# Reading a nanobody interface on a phage integrase SAM-like domain

The starting design is a 126-residue nanobody that lays its CDR3 loop along the target's first strand, with CDR1 touching that strand and a nearby loop. The target is a phage integrase SAM-like domain-containing protein from Myroides, possibly just one domain of it. All structures and outcomes here are computed predictions, untested by experiment.

Target sequence: MQITIPVPTYLKKYLCVKYGNIKHVSKRTSLGIYLLDLLETDFNPKEILPTTGDDAYILDLSEFYANTLGVSLNVAKINNISNYLDKIFREHLFEFILIHKERTGRELPAIREFLEYYSITENDFKYETLYRDYKRFKERNPIKKGTRKIKRP

Starting nanobody: QVQLVESGGGLVQAGGSLRLSCAVSGRTKLIQLLGWFRQAPGKEREFVATITWSDGSTLYADSVKGRFTISRDTAKNMVFLQMNSLKIEDTALYYCAVSWVLVSEEQQRRLNPHYWGQGTQVTVSS

Structure prediction before any mutation:
């Protein structure tokens, strides 16, 4: 079964580099376990956030899940998957910036390096939006003195 | 989101033919499956035919197989239903619908599509 996930272009570019053009969902990965759990849940999300952008990312599920999930799958679950994938992108980007700023003292070169690696342009993801969301991420995840995590893009 | 506009319905004599058209606009990159459904007065909505957007694979309800043909024009974002050898029992409101999910043939017969058109009336008279 293939499920089309509505995503903005920056997120499509990120996902295609990270997972390939189509993500095969399996229990072998933590992402696959989470996506299958979200798809199998019978609840309606309390809030359905509108997805932005006209792009699409494809998830591929086994025939077993096609027979089980096809009856209960709805637009709300698809939008929740899109929002979760966007959260993965944002956390990765912001942790990358934090680690590189701690090492080099510079945010802008780290931002450029990350976005260039994923071929994400200013038209795809505005710097003003990035800085606002990064500032909020820093407030929730303050860097402890003497503790360091190193993450790769 | 997605907008669907049906046309081509009307009054036709039994044994006649009609061609329904569906124009699809909006977020068309999300389309995986398109279909025709119908609802006769006092009956539940029923599956008629589906087409897979990417490869043109088709599925038909047993009641229309061999008489109806679904087709698509991906360049124009259009779906068609050619209805031949029409019967009085084909009288219904015909809906175009789209799904973001590509499912098995078994599940397509009971699919609840994500977007629906307003419908076009087909009336078959003796």
């Amino acid at each position: 079964m293939q499920i089309t996930i509505p995503v903005p272009t920056y997120l499509k570019k990120y996902l295609c580099v990270k997972y390939g053009n189509i993500k095969h969902v399996s229990k072998r990965t933590s992402l696959g376990i989470y996506l299958l759990d979200l798809l199998e849940t019978d609840f309606n999300p309390k809030e359905i956030l509108p997805t932005t952008g006209d792009d699409a990312y494809i998830l591929d599920l086994s025939e077993f899940y096609a027979n089980t999930l096809g009856v209960s799958l709805n637009v709300a679950k698809i939008n929740n998957i899109s929002n979760y994938l966007d959260k993965i992108f944002r956390e990765h980007l912001f942790e990358f910036i934090l680690i590189h700023k701690e090492r080099t003292g510079r945010e802008l070169p780290a931002i450029r390096e990350f976005l260039e690696y994923y071929s994400i342009t200013e038209n795809d993801f505005k710097y003003e939006t990035l800085y606002r969301d990064y500032k909020r991420f820093k407030e929730r995840n303050p860097i402890k003195k003497g503790t360091r995590k190193i993450k790769r893009p | 989101q997605v907008q669907l506009v049906e046309s081509g319905g009307g009054l036709v004599q039994a044994g006649g033919s009609l061609r329904l058209s569906c124009a699809v606009s909006g977020r068309t990159k999300l389309i995986q499956l398109l279909g025709w459904f119908r609802q006769a007065p006092g009956k539940e909505r029923e599956f008629v035919a589906t087409i897979t957007w990417s490869d043109g694979s088709t599925l038909y309800a047993d009641s229309v197989k061999g008489r109806f043909t679904i087709s698509r024009d991906t360049a124009k974002n259009m779906v068609f239903l050619q209805m031949n050898s029409l019967k009085i029992e084909d009288t219904a409101l015909y809906y175009c619908a789209v799904s973001w999910v590509l499912v098995s043939e078994e599940q397509q017969r009971r699919l609840n599509p994500h977007y629906w058109g307003q419908g076009t009336q087909v009336t078959v008279s003796s």

Numbering runs sequentially along each chain and follows no antibody scheme. In CDR3, Trp100 and Leu102 form backbone hydrogen bonds with target Thr4 and Gln2, as neighbouring strands do in a sheet. In CDR1, Arg27 and Lys29 form salt bridges with target Asp54 and Asp55. Every trial mutates the nanobody, starting from the best design so far, and is judged against it.

## CDR3 and the nonpolar surface

Q: Binder Val101 rests against target Met1, Ile3 and Leu73, while binder Arg110 grazes target Val71. What follows from Val101 to Thr with Arg110 to Met?

A: The variant is a poorer predicted binder and is dropped. It has no reliable pose. Threonine may place a hydroxyl in an oily spot, but either mutation could be responsible.

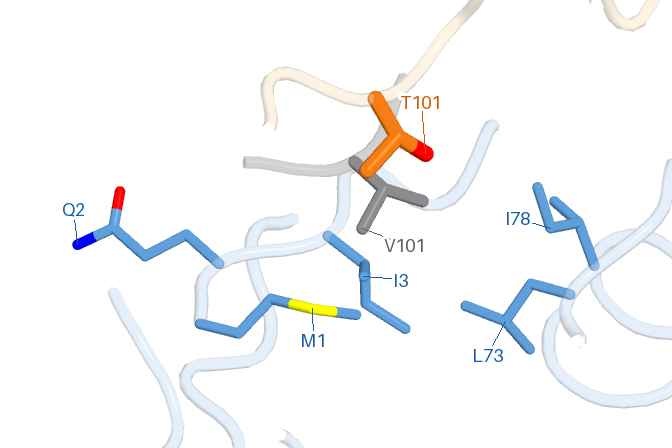
Val101 to Thr, with the old side chain gray, the new one orange, and target residues including Met1, Ile3 and Leu73 blue. Only one of the repeated predictions is pictured each time, with dashes for its possible hydrogen bonds; the description keeps to bonds found in a majority of the models.

Q: Binder His114 leans on target Val75. How does His114 to Arg fare?

A: It is inferior by the score, so histidine stays. The new contacts are uncertain, though a long, charged side chain plausibly suits this nonpolar neighbour less well.

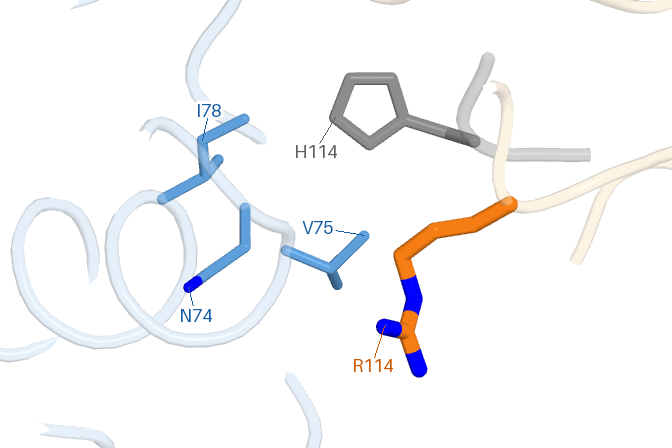
His114 to Arg, overlaid on the earlier pose, near target Asn74, Val75 and Ile78.

## CDR1 and the acidic patch

Q: Binder Lys29 pairs its charge with target Asp55. What does Lys29 to Ser do?

A: The score is about level, and lysine is retained. The variant cannot be placed with confidence. Serine cannot form a salt bridge, which suggests that this one adds little here.

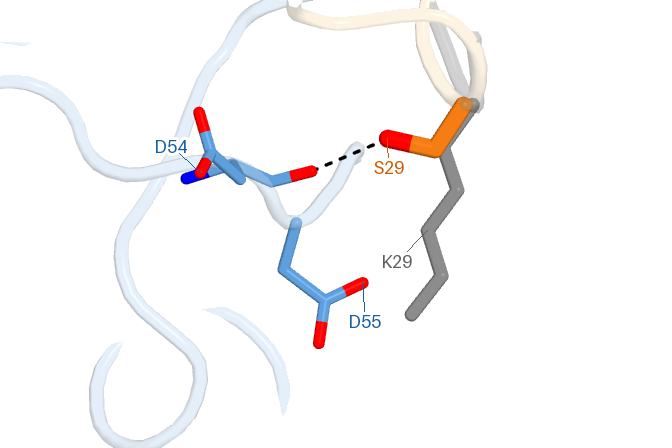
Lys29 to Ser beside target Asp54 and Asp55.

Q: Binder Leu30 touches target Thr4 and Pro6, Ser104 has no steady partner, and Arg110 brushes target Val71. What about Leu30 to Phe, Ser104 to Thr and Arg110 to Leu together?

A: They make a poorer predicted binder and are discarded. No dependable pose emerges. Phenylalanine might crowd the strand, but its effect is not isolated.

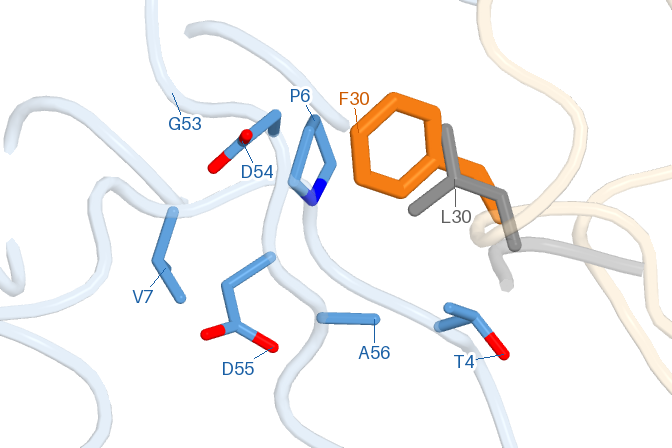
Leu30 to Phe near target Thr4, Pro6 and Ala56.

Q: Binder Arg27 hydrogen-bonds to target Thr51 and the Gly53 backbone, and forms a salt bridge with Asp54. What happens with Arg27 to Met?

A: By the score it is inferior, and arginine stays. The pose is unresolved, but methionine lacks the charged, hydrogen-donating tip that made those bonds, a likely cost.

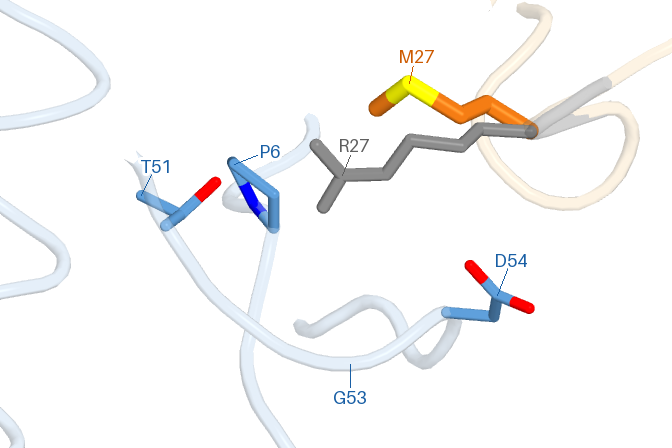
Arg27 to Met, overlaid on the earlier pose, near target Thr51, Gly53 and Asp54.

## CDR3 and the target helices

Q: Binder Gln107 hydrogen-bonds to the backbone of target Ala66 and Asn67. What comes of Gln107 to Ile?

A: This is a better predicted binder and becomes the best design so far. Ile107 gives up the hydrogen bonds and sits against target Ala66. A nonpolar contact may be worth more here than polar bonds that must compete with water.

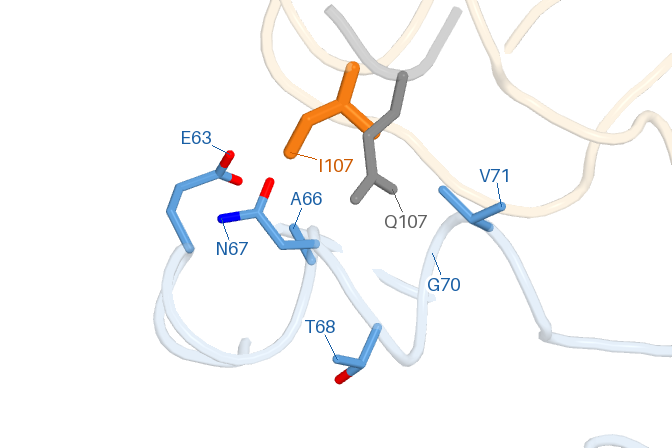
Gln107 to Ile beside target Ala66 and Asn67.

Q: Binder Arg110 now hydrogen-bonds to target Asn67. How does Arg110 to Asn compare?

A: It is inferior by the score and is not kept. Its placement is uncertain. Asparagine can form hydrogen bonds, but may be too short to reach the same partner.

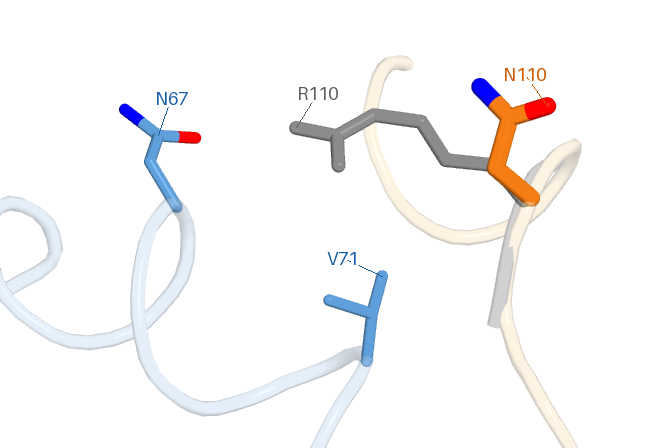
Arg110 to Asn near target Asn67 and Val71.

Q: Binder Arg27 bonds to target Thr51 and Gly53, Ile107 meets target Ala66, and Leu111 skims target Gly70. What results from Arg27 to Ile, Ile107 to Val and Leu111 to Met?

A: The result is a far poorer predicted binder, and all three are dropped. There is no trustworthy pose. Losing arginine's hydrogen bonds would fit the earlier methionine result, though the other mutations may contribute.

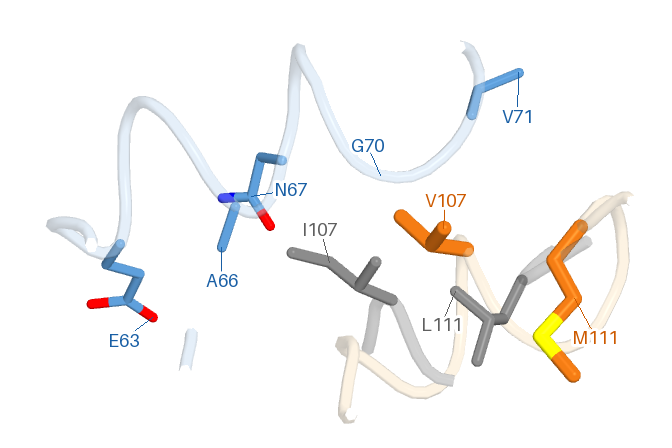
Ile107 to Val and Leu111 to Met near target Ala66, Gly70 and Val71.

Q: Binder Trp100 bonds through its backbone to target Thr4 and touches Pro6 and Ile78. Binder Ser104 now hydrogen-bonds to target Glu63, and His114 rests on target Asn74. What do Trp100 to Pro, Ser104 to Arg and His114 to Val do?

A: Together they are superior by the score, and all carry forward. Pro100 keeps the backbone bonding and nestles against target Thr4, Arg104 forms a salt bridge with target Glu63, and Val114 contacts target Leu73, Asn74 and Val75. In CDR1, Arg27 gains contact with target Pro6, and Lys29 regains its bridge to target Asp55. Proline may stiffen the loop while the others improve charge pairing and packing, but none can be credited alone.

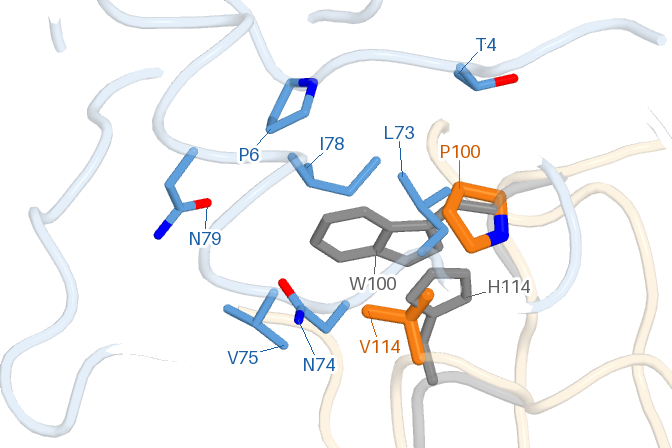
Trp100 to Pro and His114 to Val among target Thr4, Pro6, Leu73, Val75 and Ile78.

## The paired strands

Q: Binder Arg27 contacts target Pro6, Thr51 and Gly53, and Pro100 pairs with target Thr4. What is the effect of Arg27 to Trp with Pro100 to His?

A: The pair is far inferior by the score and is set aside. No clear pose is predicted. The mutations may disturb both loops' footholds at once.

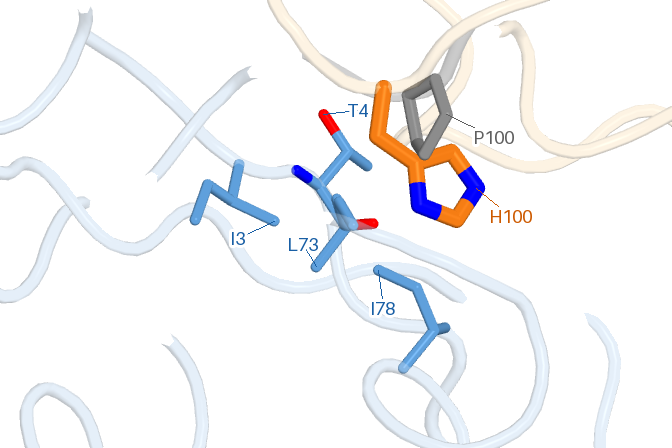
Pro100 to His, overlaid on the earlier pose, near target Ile3, Thr4 and Ile78.

Q: Binder Gly26 has no lasting contact, Pro100 lies on target Thr4, and Ile107 touches target Ala66 and Asn67. What about Gly26 to Ser, Pro100 to Gln and Ile107 to Thr?

A: A much poorer predicted binder results, and none is kept. Its contacts cannot be read reliably. A looser loop or a more polar residue against the helix could each play a part.

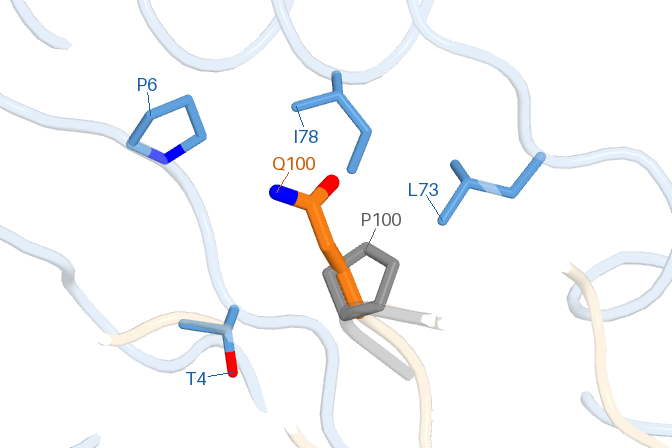
Pro100 to Gln, overlaid on the earlier pose, near target Thr4, Pro6 and Ile78.

Q: Binder Leu102 pairs backbone to backbone with target Gln2. What does Leu102 to Phe change?

A: The two are comparable by the score, so leucine remains. Phe102 makes the same hydrogen bond, suggesting that the main chain does the work here.

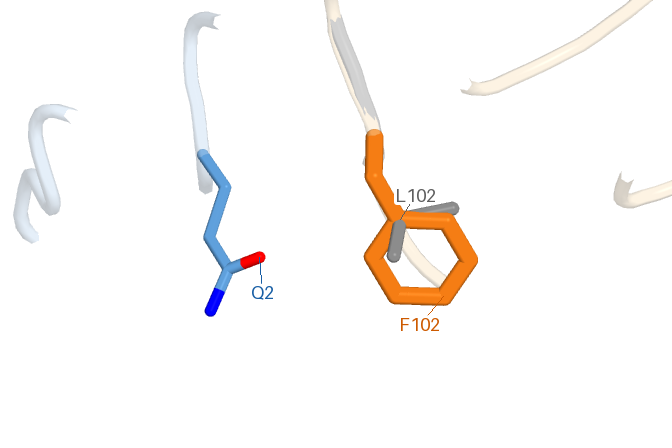
Leu102 to Phe beside target Gln2.

Q: Binder Pro100 holds target Thr4, Val101 touches target Met1, Ile3 and Leu73, and Arg110 bonds to target Asn67. How do Pro100 to Glu, Val101 to Ser and Arg110 to Leu fare?

A: By the score they are far inferior, and they are dropped. The pose is in doubt. Polar side chains may suit the nonpolar surface badly, and leucine cannot replace arginine's hydrogen bond, but these effects cannot be separated.

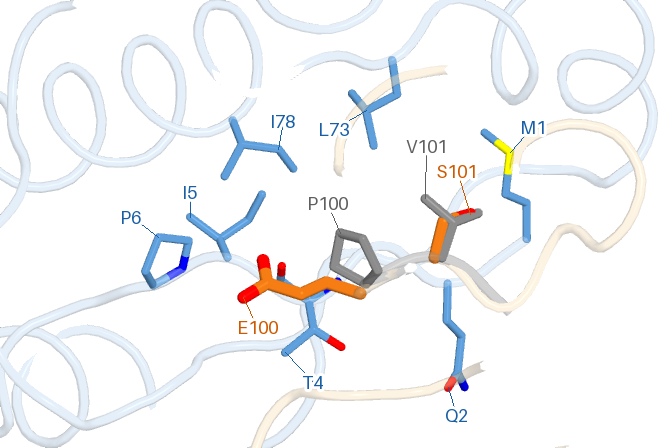
Pro100 to Glu and Val101 to Ser, overlaid on the earlier pose, near target Met1, Thr4 and Leu73.

## Side chains along the first strand

Q: Binder Leu30 lies against target Thr4 and Pro6, and Val103 against target Met1. What follows from Leu30 to Val with Val103 to Ala?

A: This is a far better predicted binder, and both mutations carry forward. Val30 still touches target Pro6, and Ala103 still touches target Met1. Binder Lys29 adds packing against target Asp55, while Val101 loses target Leu73. Smaller side chains may let the loops settle more comfortably, though the contacts hardly explain so large a gain.

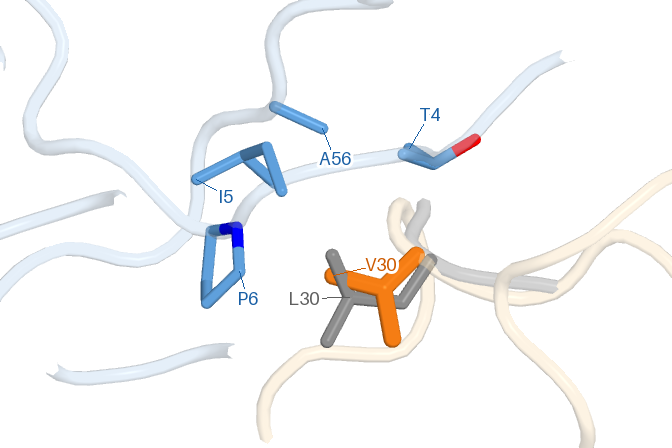
Leu30 to Val near target Thr4, Pro6 and Ala56.

Q: Binder Val30 sits on target Pro6. What happens with Val30 to Ala?

A: It is far inferior by the score, so valine stays. Ala30 still reaches target Pro6, and Pro100 gains target Ile78, but Lys29 loses its salt bridge to target Asp55. Since replacing Lys29 mattered little earlier, that loss may be a symptom of CDR1 sitting differently without valine's bulk.

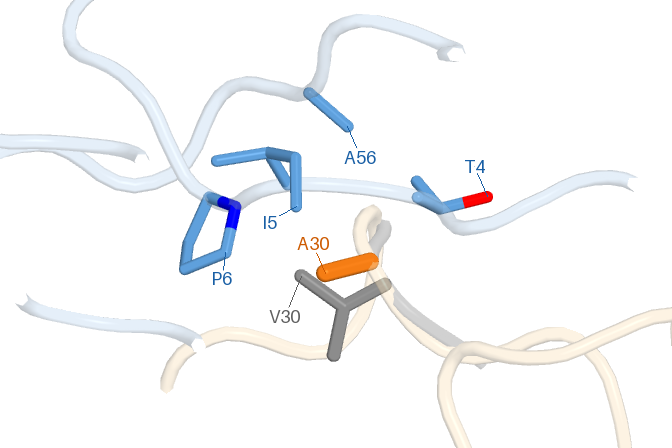
Val30 to Ala near target Thr4, Pro6 and Ala56.

Q: Binder Ala103 touches target Met1. How does Ala103 to His compare?

A: Histidine gives a much poorer predicted binder, and alanine stays. His103 keeps target Met1 and adds a hydrogen bond to Glu63, while binder Pro100 and Val114 both gain target Ile78. These added contacts do not explain the drop, though the larger ring may strain the fit.

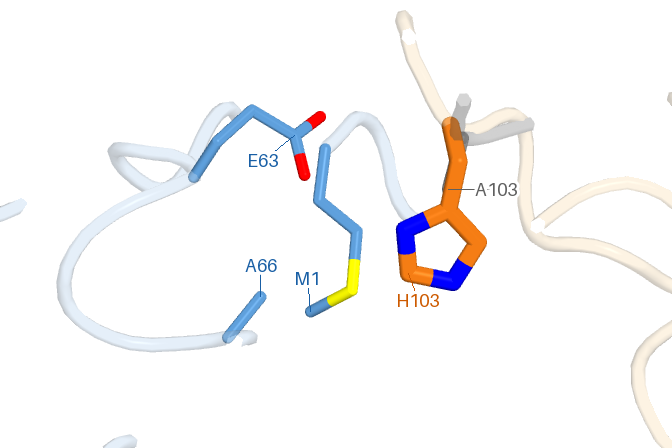
Ala103 to His near target Met1, Glu63 and Ala66.

Q: Binder Pro100 bonds to and rests against target Thr4. What does Pro100 to His do alone?

A: It is far inferior by the score, and proline is retained. His100 keeps the backbone pairing and, like Val114, reaches target Ile78. However, binder Lys29, Val101 and Val114 lose their packing against target Asp55, Ile3 and Leu73, respectively. Proline's compact, rigid ring probably helps seat the residues around it.

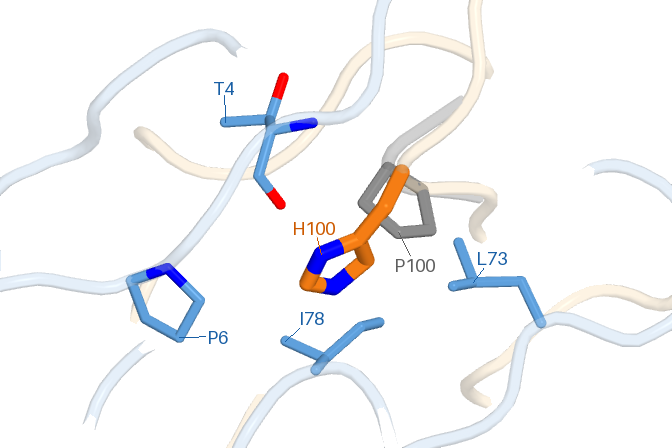
Pro100 to His near target Thr4, Leu73 and Ile78.

## The whole interface

The best design overall carries Leu30 to Val, Trp100 to Pro, Val103 to Ala, Ser104 to Arg, Gln107 to Ile and His114 to Val. It is a far better predicted binder than the start, with a confidently modelled interface.

Final nanobody: QVQLVESGGGLVQAGGSLRLSCAVSGRTKVIQLLGWFRQAPGKEREFVATITWSDGSTLYADSVKGRFTISRDTAKNMVFLQMNSLKIEDTALYYCAVSPVLAREEIQRRLNPVYWGQGTQVTVSS

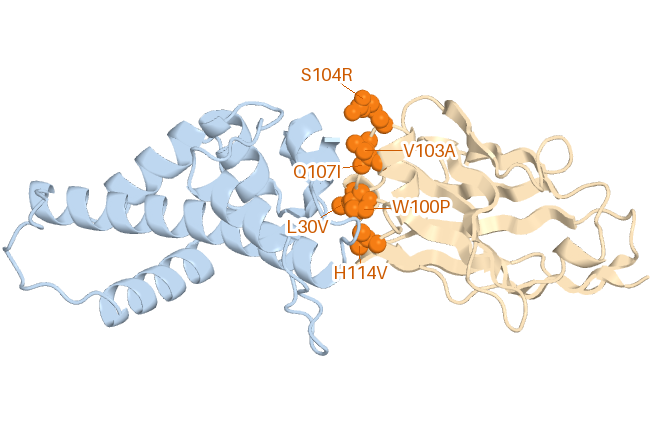
The final complex, with the target pale blue, the binder pale orange and side chains that differ from the start as orange spheres.

The predictions favor a CDR3 that pairs its backbone with target Gln2 and Thr4. Along that stretch they prefer proline at binder position 100, nonpolar valine at 101 and a small residue at 103 against target Met1, while 102 accepts leucine or phenylalanine.

At the helices, they favor nonpolar Ile107 against target Ala66 and retaining Arg110, although it has no steady contact in the final model. Binder Arg104 opposite target Glu63 and Val114 against target Leu73 to Val75 also fit, but improved the design only as part of a group. In CDR1, they favor Arg27 for hydrogen bonds to the target loop and a medium-sized valine at 30 against target Pro6.

The predictions argue against histidine at binder position 100 or 103, arginine at 114, alanine at 30 and nonpolar replacements for Arg27. On this surface, a side chain's size and fit appear to matter more than extra contacts.